# Fitting an antibody to the charged face of an acyl carrier protein

A surface full of charged side chains is well served by water, and a binder has to replace the hydrogen bonds it strips away. This site on an acyl carrier protein from Chloroflexota poses that problem with both signs of charge: a helix bearing lysine and arginine lies near an acidic stretch, with a few nonpolar side chains among them.

The target sequence: MSVSPSVEETVKKIVMRIVRKKEDEYSPNATFEDMKADSLDIVQILVAVEDTYDIEIPDEDLEDVTDMESFVTVIERIIAEKE

The starting antibody Fv, with its heavy and light variable domains: VH: QVQLQQSGADLVRPGASVKLSCTASGFTLKRTGTHWVKQRPEQGLEWIGRIRLKKGWTKYAPKFQDKATLTADTSSNTAYLQLSSLTSEDTAVYYCGRFGPHESWGQGTTLTVSS VL: DIVMTQSQKLMSTSVGDRVSITCKASQIVDFGIAWYQQKPGQSPKPLIYLESFRYTGVPDRFTGSGSGTDFTLTINNVQSDDLADYFCLQTFTLSPTFGAGTKLELK

Here is the predicted structure of the unmutated complex.
């Protein structure tokens, strides 16, 4: 039996696909700006993550997001709160 | 245990409306979306739509925009699919579910539309 | 809408075989493909999301691959428990749409 990919692995695949970069360019310390994500990219990333995990990410929860690691942490928290 | 319990089989006449229910236990619908899927042997699986309660957002497949209405009641942790102007094409099994890595589906509700 | 075509409606196989179930999209799929398994009288069970990520509890013999418009679910070392219908699903490009399904049966 397999173990599901981590939230970080899933977020990395979604983000790098939308911003059209190779996954080896991902860094947990990168900001959306570092990744050259425009506002449409960011909306598409949020929609894809929300649809993948079937969650809603409140705007106030995004206030703490400064980089990919903090973004992943917010998503992990919201997923855990579904339980 | 996470579970979605759907209402029982229903037999209705053409032209009527029906409201199918889907009650969640072990998690709250408030924090997740509820998807609805129609299944017929010859037509396969068709996504009807989803509802997300926190902002009351619904999205429907174009085919179902004039057929289906999705609602939910957070106090009873229950999602609803209302189908209007029923025809024989609405005879199907209807599933509620949540998608994603922690996916959970209800057991399905059989709807029969017969004159 | 994106049409997902599973060209093989029925596949006959034997235990231990390798089977490849294909799914072709009518246009490029932006957010990826999921695969579902359904046994008679049961609700669909998720297998794969984002082309190749297995859900928790799905055996390693199930692998997903593909990109663009061409996607494949491969089952290695088929077991009797794998005899079911298999559906692809495109997600999030427009409205999610399912393939018509491929039934896997024992020879």
């Amino acid at each position: 039996m397999s173990v599901s990919p981590s939230v970080e692995e899933t977020v990395k695949k979604i983000v790098m696909r939308i911003v059209r970069k190779k996954e080896d360019e991902y860094s947990p310390n990168a900001t959306f700006e570092d990744m050259k994500a425009d506002s449409l990219d960011i909306v598409q990333i949020l929609v894809a993550v929300e649809d993948t995990y079937d969650i809603e990410i409140p705007d106030e929860d995004l206030e703490d997001v400064t980089d990919m690691e903090s973004f992943v942490t917010v998503i992990e928290r919201i997923i855990a709160e579904k339980e | 245990q996470v579970q979605l319990q759907q209402s029982g089989a229903d037999l209705v006449r053409p032209g009527a409306s029906v409201k199918l229910s889907c009650t969640a236990s072990g998690f709250t619908l408030k924090r997740t979306g509820t998807h609805w899927v129609k299944q017929r042997p010859e037509q396969g699986l068709e996504w009807i739509g989803r509802i997300r309660l926190k902002k009351g957002w619904t999205k429907y497949a174009p085919k179902f925009q004039d057929k289906a209405t999705l609602t939910a009641d957070t106090s009873s942790n229950t999602a609803y699919l209302q189908l209007s102007s029923l025809t024989s094409e609405d005879t199907a099994v209807y599933y509620c579910g949540r998608f994603g890595p922690h996916e959970s589906w209800g057991q399905g509700t059989t709807l029969t539309v017969s004159s | 809408d994106i049409v997902m075509t599973q060209s093989q409606k029925l596949m006959s196989t034997s235990v231990g075989d390798r089977v490849s179930i294909t799914c072709k999209a009518s246009q490029i799929v932006d957010f990826g493909i999921a695969w579902y398994q359904q046994k008679p009288g049961q609700s669909p069970k998720p297998l794969i999301y984002l082309e190749s990520f297995r859900y928790t509890g799905v055996p390693d013999r199930f692998t997903g691959s593909g990109s663009g418009t061409d996607f494949t679910l491969t089952i290695n070392n088929v077991q009797s428990d794998d005899l079911a219908d298999y559906f692809c699903l495109q997600t999030f490009t427009l409205s999610p749409t399912f393939g018509a399904g491929t039934k896997l049966e024992l020879k």

Every structure and every verdict on binding here is computed, and none is measured. Numbering runs sequentially along each chain, and residues marked heavy or light belong to the antibody. Each step makes one or two substitutions in the reference, the best design up to that point.

## Step 1: light F53S

Light F53, in CDR-L2, lies against target P5, T10 and K13. With serine there, predicted affinity falls sharply, and the model cannot place the antibody reliably. The ring probably covers the nonpolar parts of those three residues, a patch far too broad for serine.

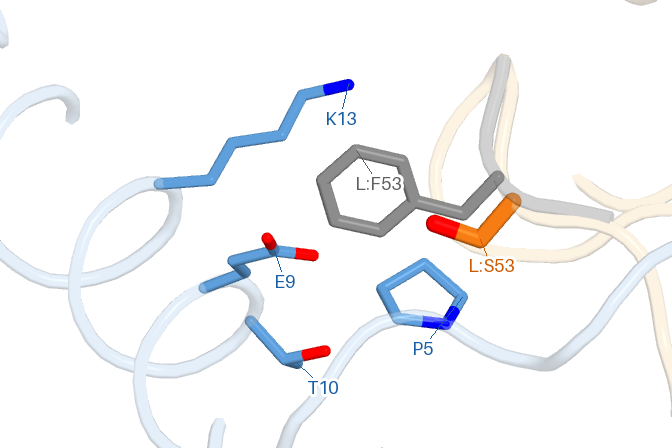
Light F53S laid onto the reference pose near target P5, E9, T10 and K13, with the old side chain gray, the new one orange and the target's residues blue. The close-ups each come from a single predicted structure, whose polar contacts are dashed; the discussion ignores those that don't recur across predictions.

## Step 2: heavy R98Y and light L50F

Heavy R98, in CDR-H3, only grazes target D54 and K82. Light L50, in CDR-L2, rests against target K13 and I14, and its backbone hydrogen-bonds to K13. The pair ranks far lower, with no dependable binding geometry. A ring may crowd the leucine's space, but the lost arginine could also be responsible.

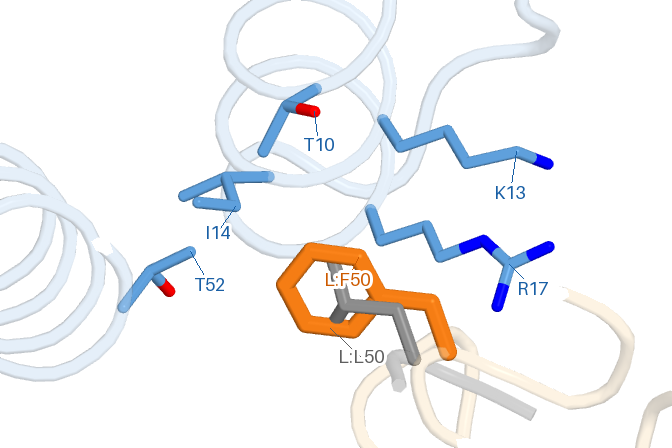
Light L50F beside target T10, K13, I14, R17 and T52.

## Step 3: heavy T32Q and light L50Y

Heavy T32, in CDR-H1, touches target K82, while light L50 again gives up its fit against K13 and I14 to an aromatic residue. This design comes out far behind in the prediction, and its placement is uncertain. Crowding at light 50 remains plausible, though the glutamine's effect cannot be separated out.

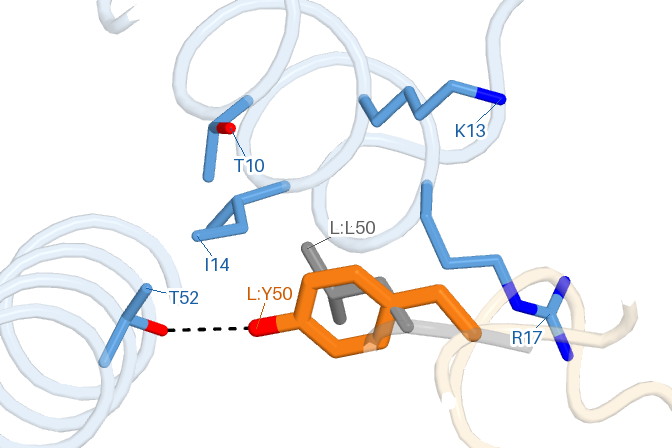
Light L50Y among target T10, K13, I14, R17 and T52.

## Step 4: heavy R52K and heavy P101G

Heavy R52, in CDR-H2, forms salt bridges with target D51 and D54, hydrogen-bonds to the E50 backbone and leans on E56. Heavy P101, in CDR-H3, sits against target Y53. Predicted affinity drops steeply, leaving no trustworthy contacts. Lysine keeps the charge but lacks arginine's broad array of hydrogen-bond donors, and glycine may loosen the loop. Either could be costly.

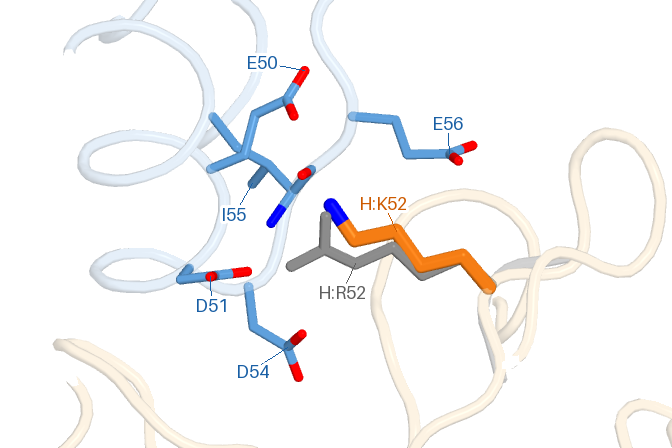
Heavy R52K overlaid on the reference pose by target E50, D51, D54 and E56.

## Step 5: heavy P101S and light Y49V

Heavy P101 contacts target Y53. Light Y49, a framework residue, lies against target P5 and T52 and hydrogen-bonds to T10. The variant ranks lower and has no well-defined pose. Valine has neither tyrosine's reach nor its hydroxyl, although losing the proline may contribute.

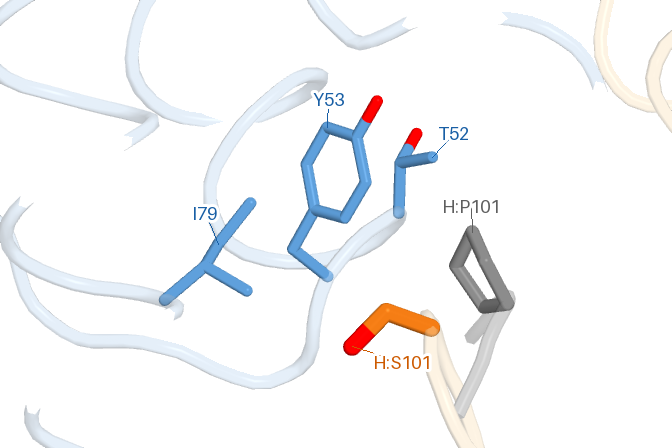
Heavy P101S near target T52, Y53 and I79.

## Step 6: light E51D

Light E51, in CDR-L2, makes salt bridges to both K13 and R17 on the target helix. Predicted affinity falls with aspartate, and the binding mode becomes unclear. Since the charge is unchanged, reach is the likely issue: a side chain one carbon shorter may struggle to serve both partners.

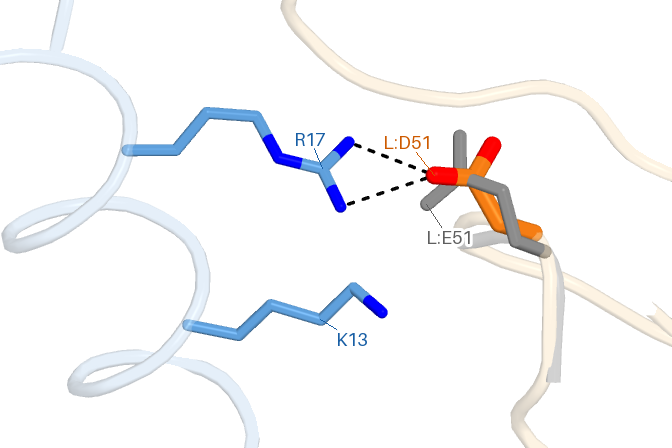
Light E51D with target K13 and R17.

## Step 7: light Y55I

Light Y55, in CDR-L2, hydrogen-bonds through its backbone to target S2. The substitution leaves the ranking essentially level, and it is not kept. Isoleucine only brushes target S2 and S4, while neighbouring light R54 gains a backbone hydrogen bond to S4. The ring seems dispensable, perhaps because this segment holds the target mainly through its backbone.

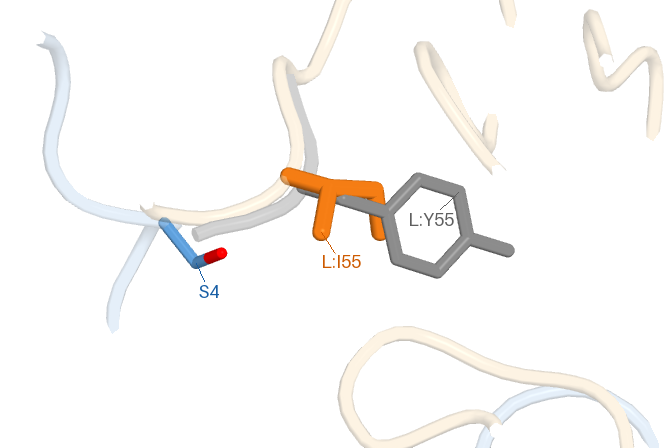
Light Y55I next to target S4.

## Step 8: heavy K54R and light L50F

Heavy K54, in CDR-H2, has a glancing contact with target E56, and light L50 nestles against K13 and I14. Together the substitutions come out behind in the prediction, without a reliable pose. Every design with a ring at light 50 has now lost ground. That suggests a tight space, though a second substitution has been present each time.

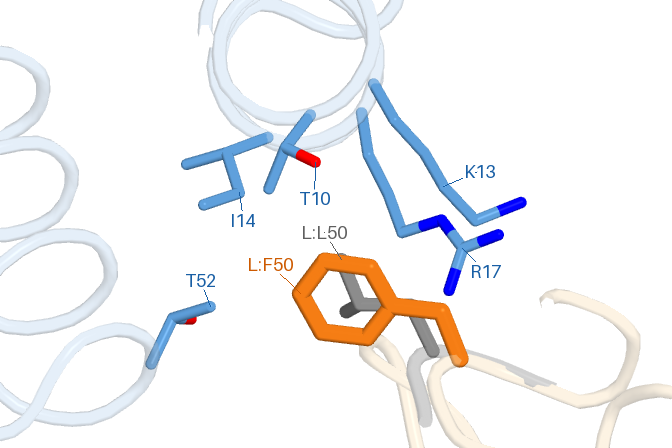
Light L50F in the vicinity of target T10, K13, I14, R17 and T52.

## Step 9: light Y49D

This time light Y49, which touches target P5, T10 and T52, changes alone. The design ranks far lower, and the model finds no convincing arrangement. Aspartate removes the ring and would put a charge against uncharged partners, probably a poor trade for the water it has to shed.

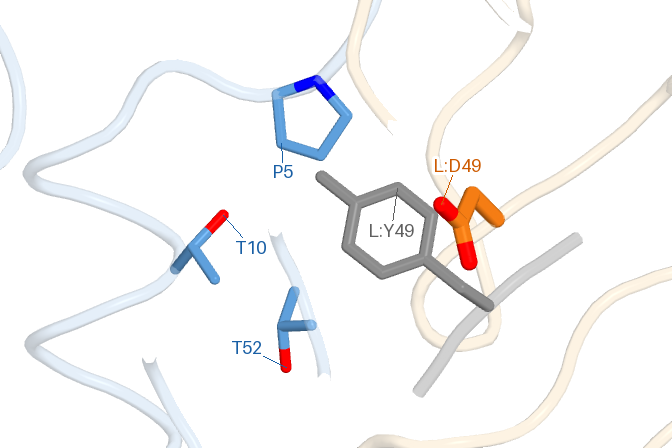
Light Y49D facing target P5, T10 and T52.

## Step 10: heavy R52M

Heavy R52, the partner of target E50, D51, D54 and E56, becomes methionine. A large fall in predicted affinity follows, and the pose is unresolved. Methionine is long but can supply neither the salt bridges nor the hydrogen bond. Arginine's charged head therefore appears essential, consistent with step 4.

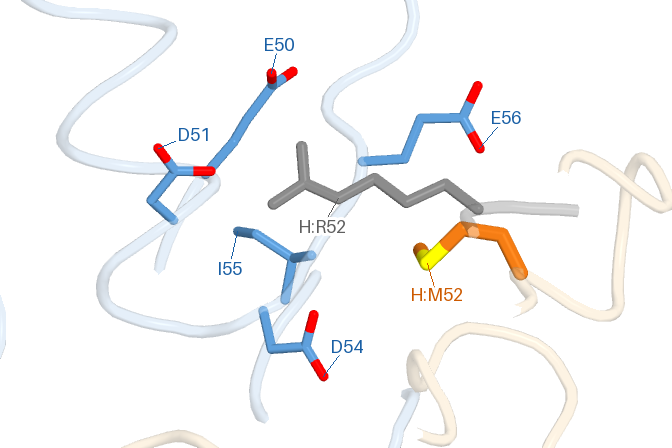
Heavy R52M beside target E50, D51, D54 and E56.

## Step 11: heavy T32F and heavy P101D

Heavy T32 touches target K82, and heavy P101 touches Y53. The pair ranks about even with the reference, which stays unchanged.

Heavy F32 now contacts target D54 as well as K82. Heavy D101 stays against Y53, makes a backbone hydrogen bond with T52 and forms a salt bridge with K82, but sits near the like charge of E83. Elsewhere, small contacts appear with target E56 and S2, while hydrogen bonds from heavy H35 to D54 and light Y49 to T10 disappear. Gains and losses may simply cancel.

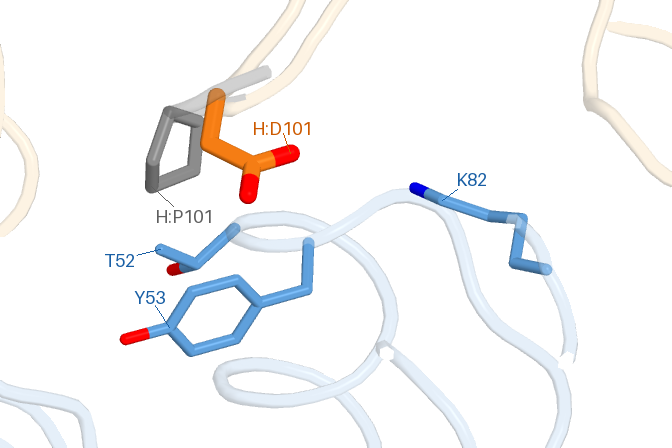
Heavy P101D with target T52, Y53 and K82.

## Step 12: heavy F27N and light D30R

Heavy F27, in CDR-H1, has no lasting contact with the target, and light D30, in CDR-L1, just reaches target R17. Predicted affinity declines, and the complex is poorly defined. The new arginine could repel R17, or removing the phenylalanine could unsettle its own loop.

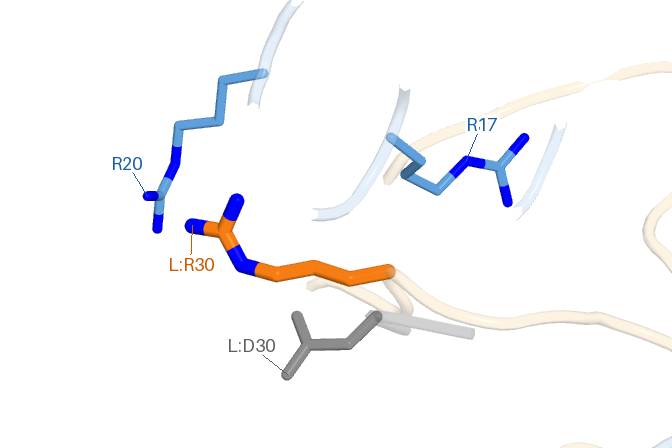
Light D30R near target R17 and R20.

## Step 13: light Y49H

Histidine replaces light Y49 in its place against target P5, T10 and T52. It ranks lower, with an uncertain pose. Although aromatic and able to hydrogen-bond, histidine is smaller and more polar. Taken with valine and aspartate, it suggests that this spot needs tyrosine's full ring and reach.

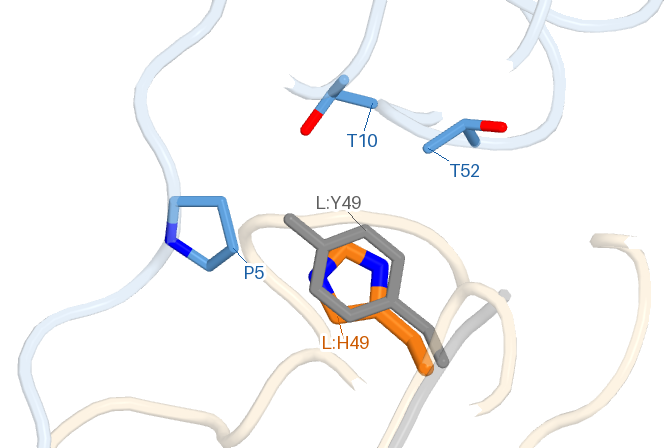
Light Y49H superimposed on the reference pose by target P5, T10 and T52.

## Step 14: heavy G100P

Heavy G100, in CDR-H3, makes only faint contact with target T52. Proline puts the design far behind in the prediction, and no dependable pose emerges. So slight a contact cannot explain this. More likely, proline forces a backbone shape that displaces heavy F99 and P101, which engage target D54 and Y53.

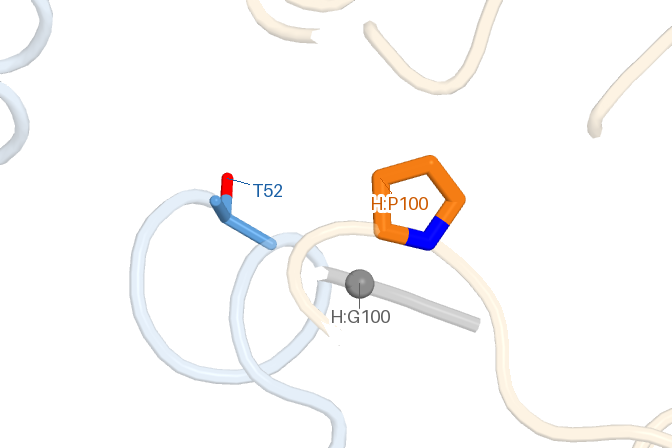
Heavy G100P laid onto the reference pose near target T52.

## Step 15: light P96N

Light P96, in CDR-L3, has no persistent contact with the target. With asparagine, predicted affinity rises sharply, and this design becomes the reference.

The asparagine makes no lasting contact either. New hydrogen bonds appear elsewhere: the heavy K54 backbone to target E56, heavy K55 to the target I57 backbone, and the light R54 backbone to target S4. Freeing the loop from proline may let the two domains settle differently, but the contacts do not reveal a mechanism.

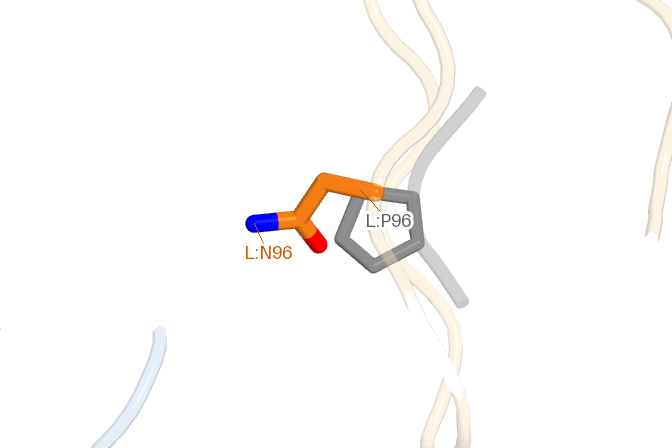
Light P96N, with no target residue close enough to be drawn.

## Step 16: heavy R31K and light L94R

In the new reference, heavy R31 of CDR-H1 lies against target E81 and K82 and forms a salt bridge with E81. Light L94, in CDR-L3, has no steady partner on the target. The pair ranks higher, and both substitutions are carried forward.

Heavy K31 retains only the K82 contact, and light R94 still has no steady partner, so direct contacts do not account for the gain. Added positive charge might suit this acidic target, but neither substitution can be credited alone.

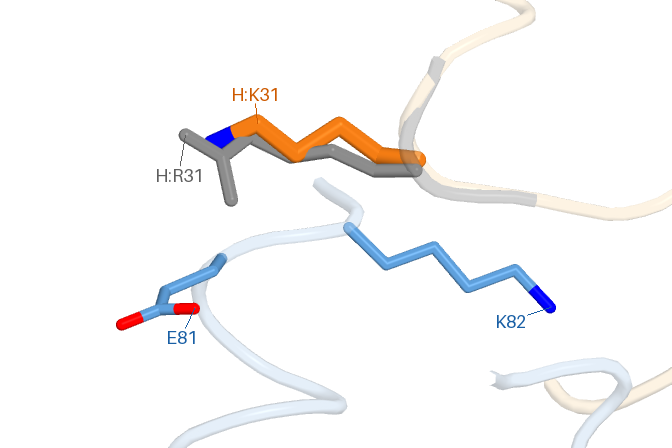
Heavy R31K alongside target E81 and K82.

## Step 17: heavy P101I and light F53L

Heavy P101 rests on target Y53, and light F53 covers P5, T10 and K13. This combination comes out far behind in the prediction.

Both replacements keep the same partners. Heavy K31, heavy G33 and light T56 even gain contacts, while heavy F99 stops pressing against target D54 and light R54 loses its hydrogen bond to S4. These shifts do not readily explain so large a drop. Leucine may cover the patch less well than a flat ring, which would fit step 1, but the isoleucine could share the blame.

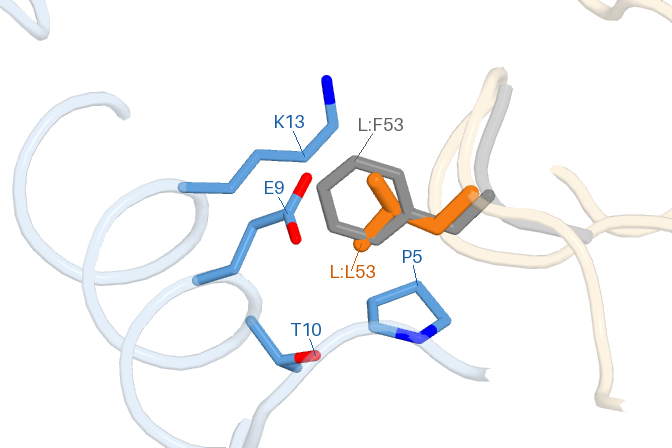
Light F53L against target P5, E9, T10 and K13.

## Step 18: light F92K

Light F92, in CDR-L3, makes no sustained contact with the target. Lysine ranks lower and is not kept. It only skims target D51, forming no salt bridge. The phenylalanine may support the surrounding loops, and extra positive charge is evidently not enough by itself.

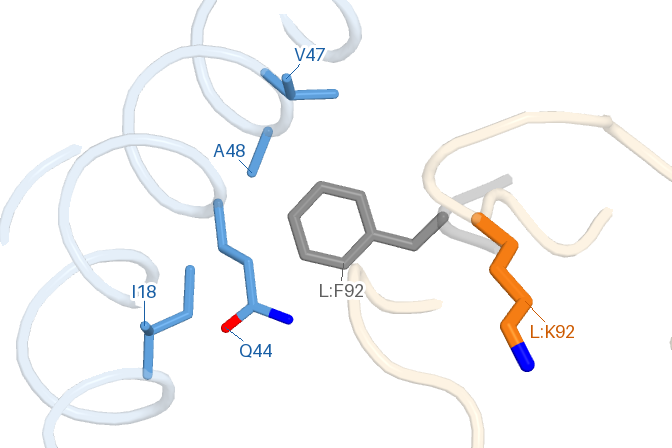
Light F92K near target I18, Q44, V47 and A48.

## The resulting design

The best design overall comes from step 16 and carries light P96N, light L94R and heavy R31K. It ranks far higher than the start, and its interface is predicted with confidence.

Its sequence: VH: QVQLQQSGADLVRPGASVKLSCTASGFTLKKTGTHWVKQRPEQGLEWIGRIRLKKGWTKYAPKFQDKATLTADTSSNTAYLQLSSLTSEDTAVYYCGRFGPHESWGQGTTLTVSS VL: DIVMTQSQKLMSTSVGDRVSITCKASQIVDFGIAWYQQKPGQSPKPLIYLESFRYTGVPDRFTGSGSGTDFTLTINNVQSDDLADYFCLQTFTRSNTFGAGTKLELK

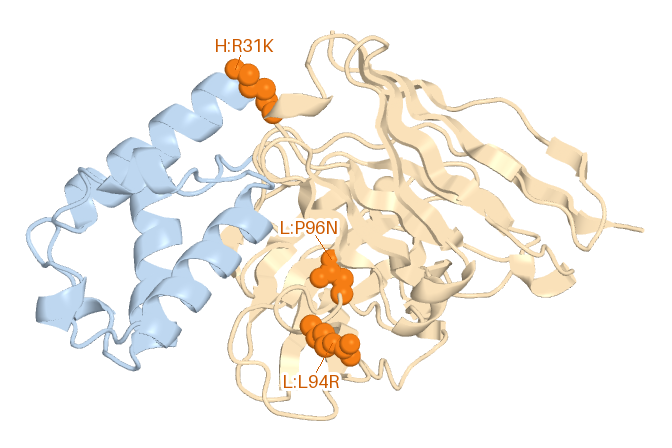
The whole final complex, with the target pale blue, the binder pale orange and the side chains that differ from the start as orange spheres.

## What this target wants

The predictions favor matching each charged patch with an opposite charge of the right shape. Arginine at heavy 52 serves target D51 and D54, supported in the final model by heavy H35, while heavy K55 pairs with E50 and heavy R98 with E83. At the basic helix, light 51 prefers glutamate's length for reaching K13 and R17.

Around target P5 and T10, they favor large aromatics: tyrosine at light 49 and phenylalanine at light 53. Leucine looks safest at light 50, against target K13 and I14, though the evidence comes only from paired substitutions. Light 54 to 58 hold target S2 and S4 mostly by backbone hydrogen bonds, and light 55 tolerates isoleucine.

The predictions argue against shrinking the aromatics at light 49 and 53, neutralizing heavy R52, shortening light E51, putting proline at heavy 100 or putting lysine at light 92. They also reward attention beyond the contact surface, since the largest predicted gain comes from asparagine at light 96, which has no lasting contact with the target.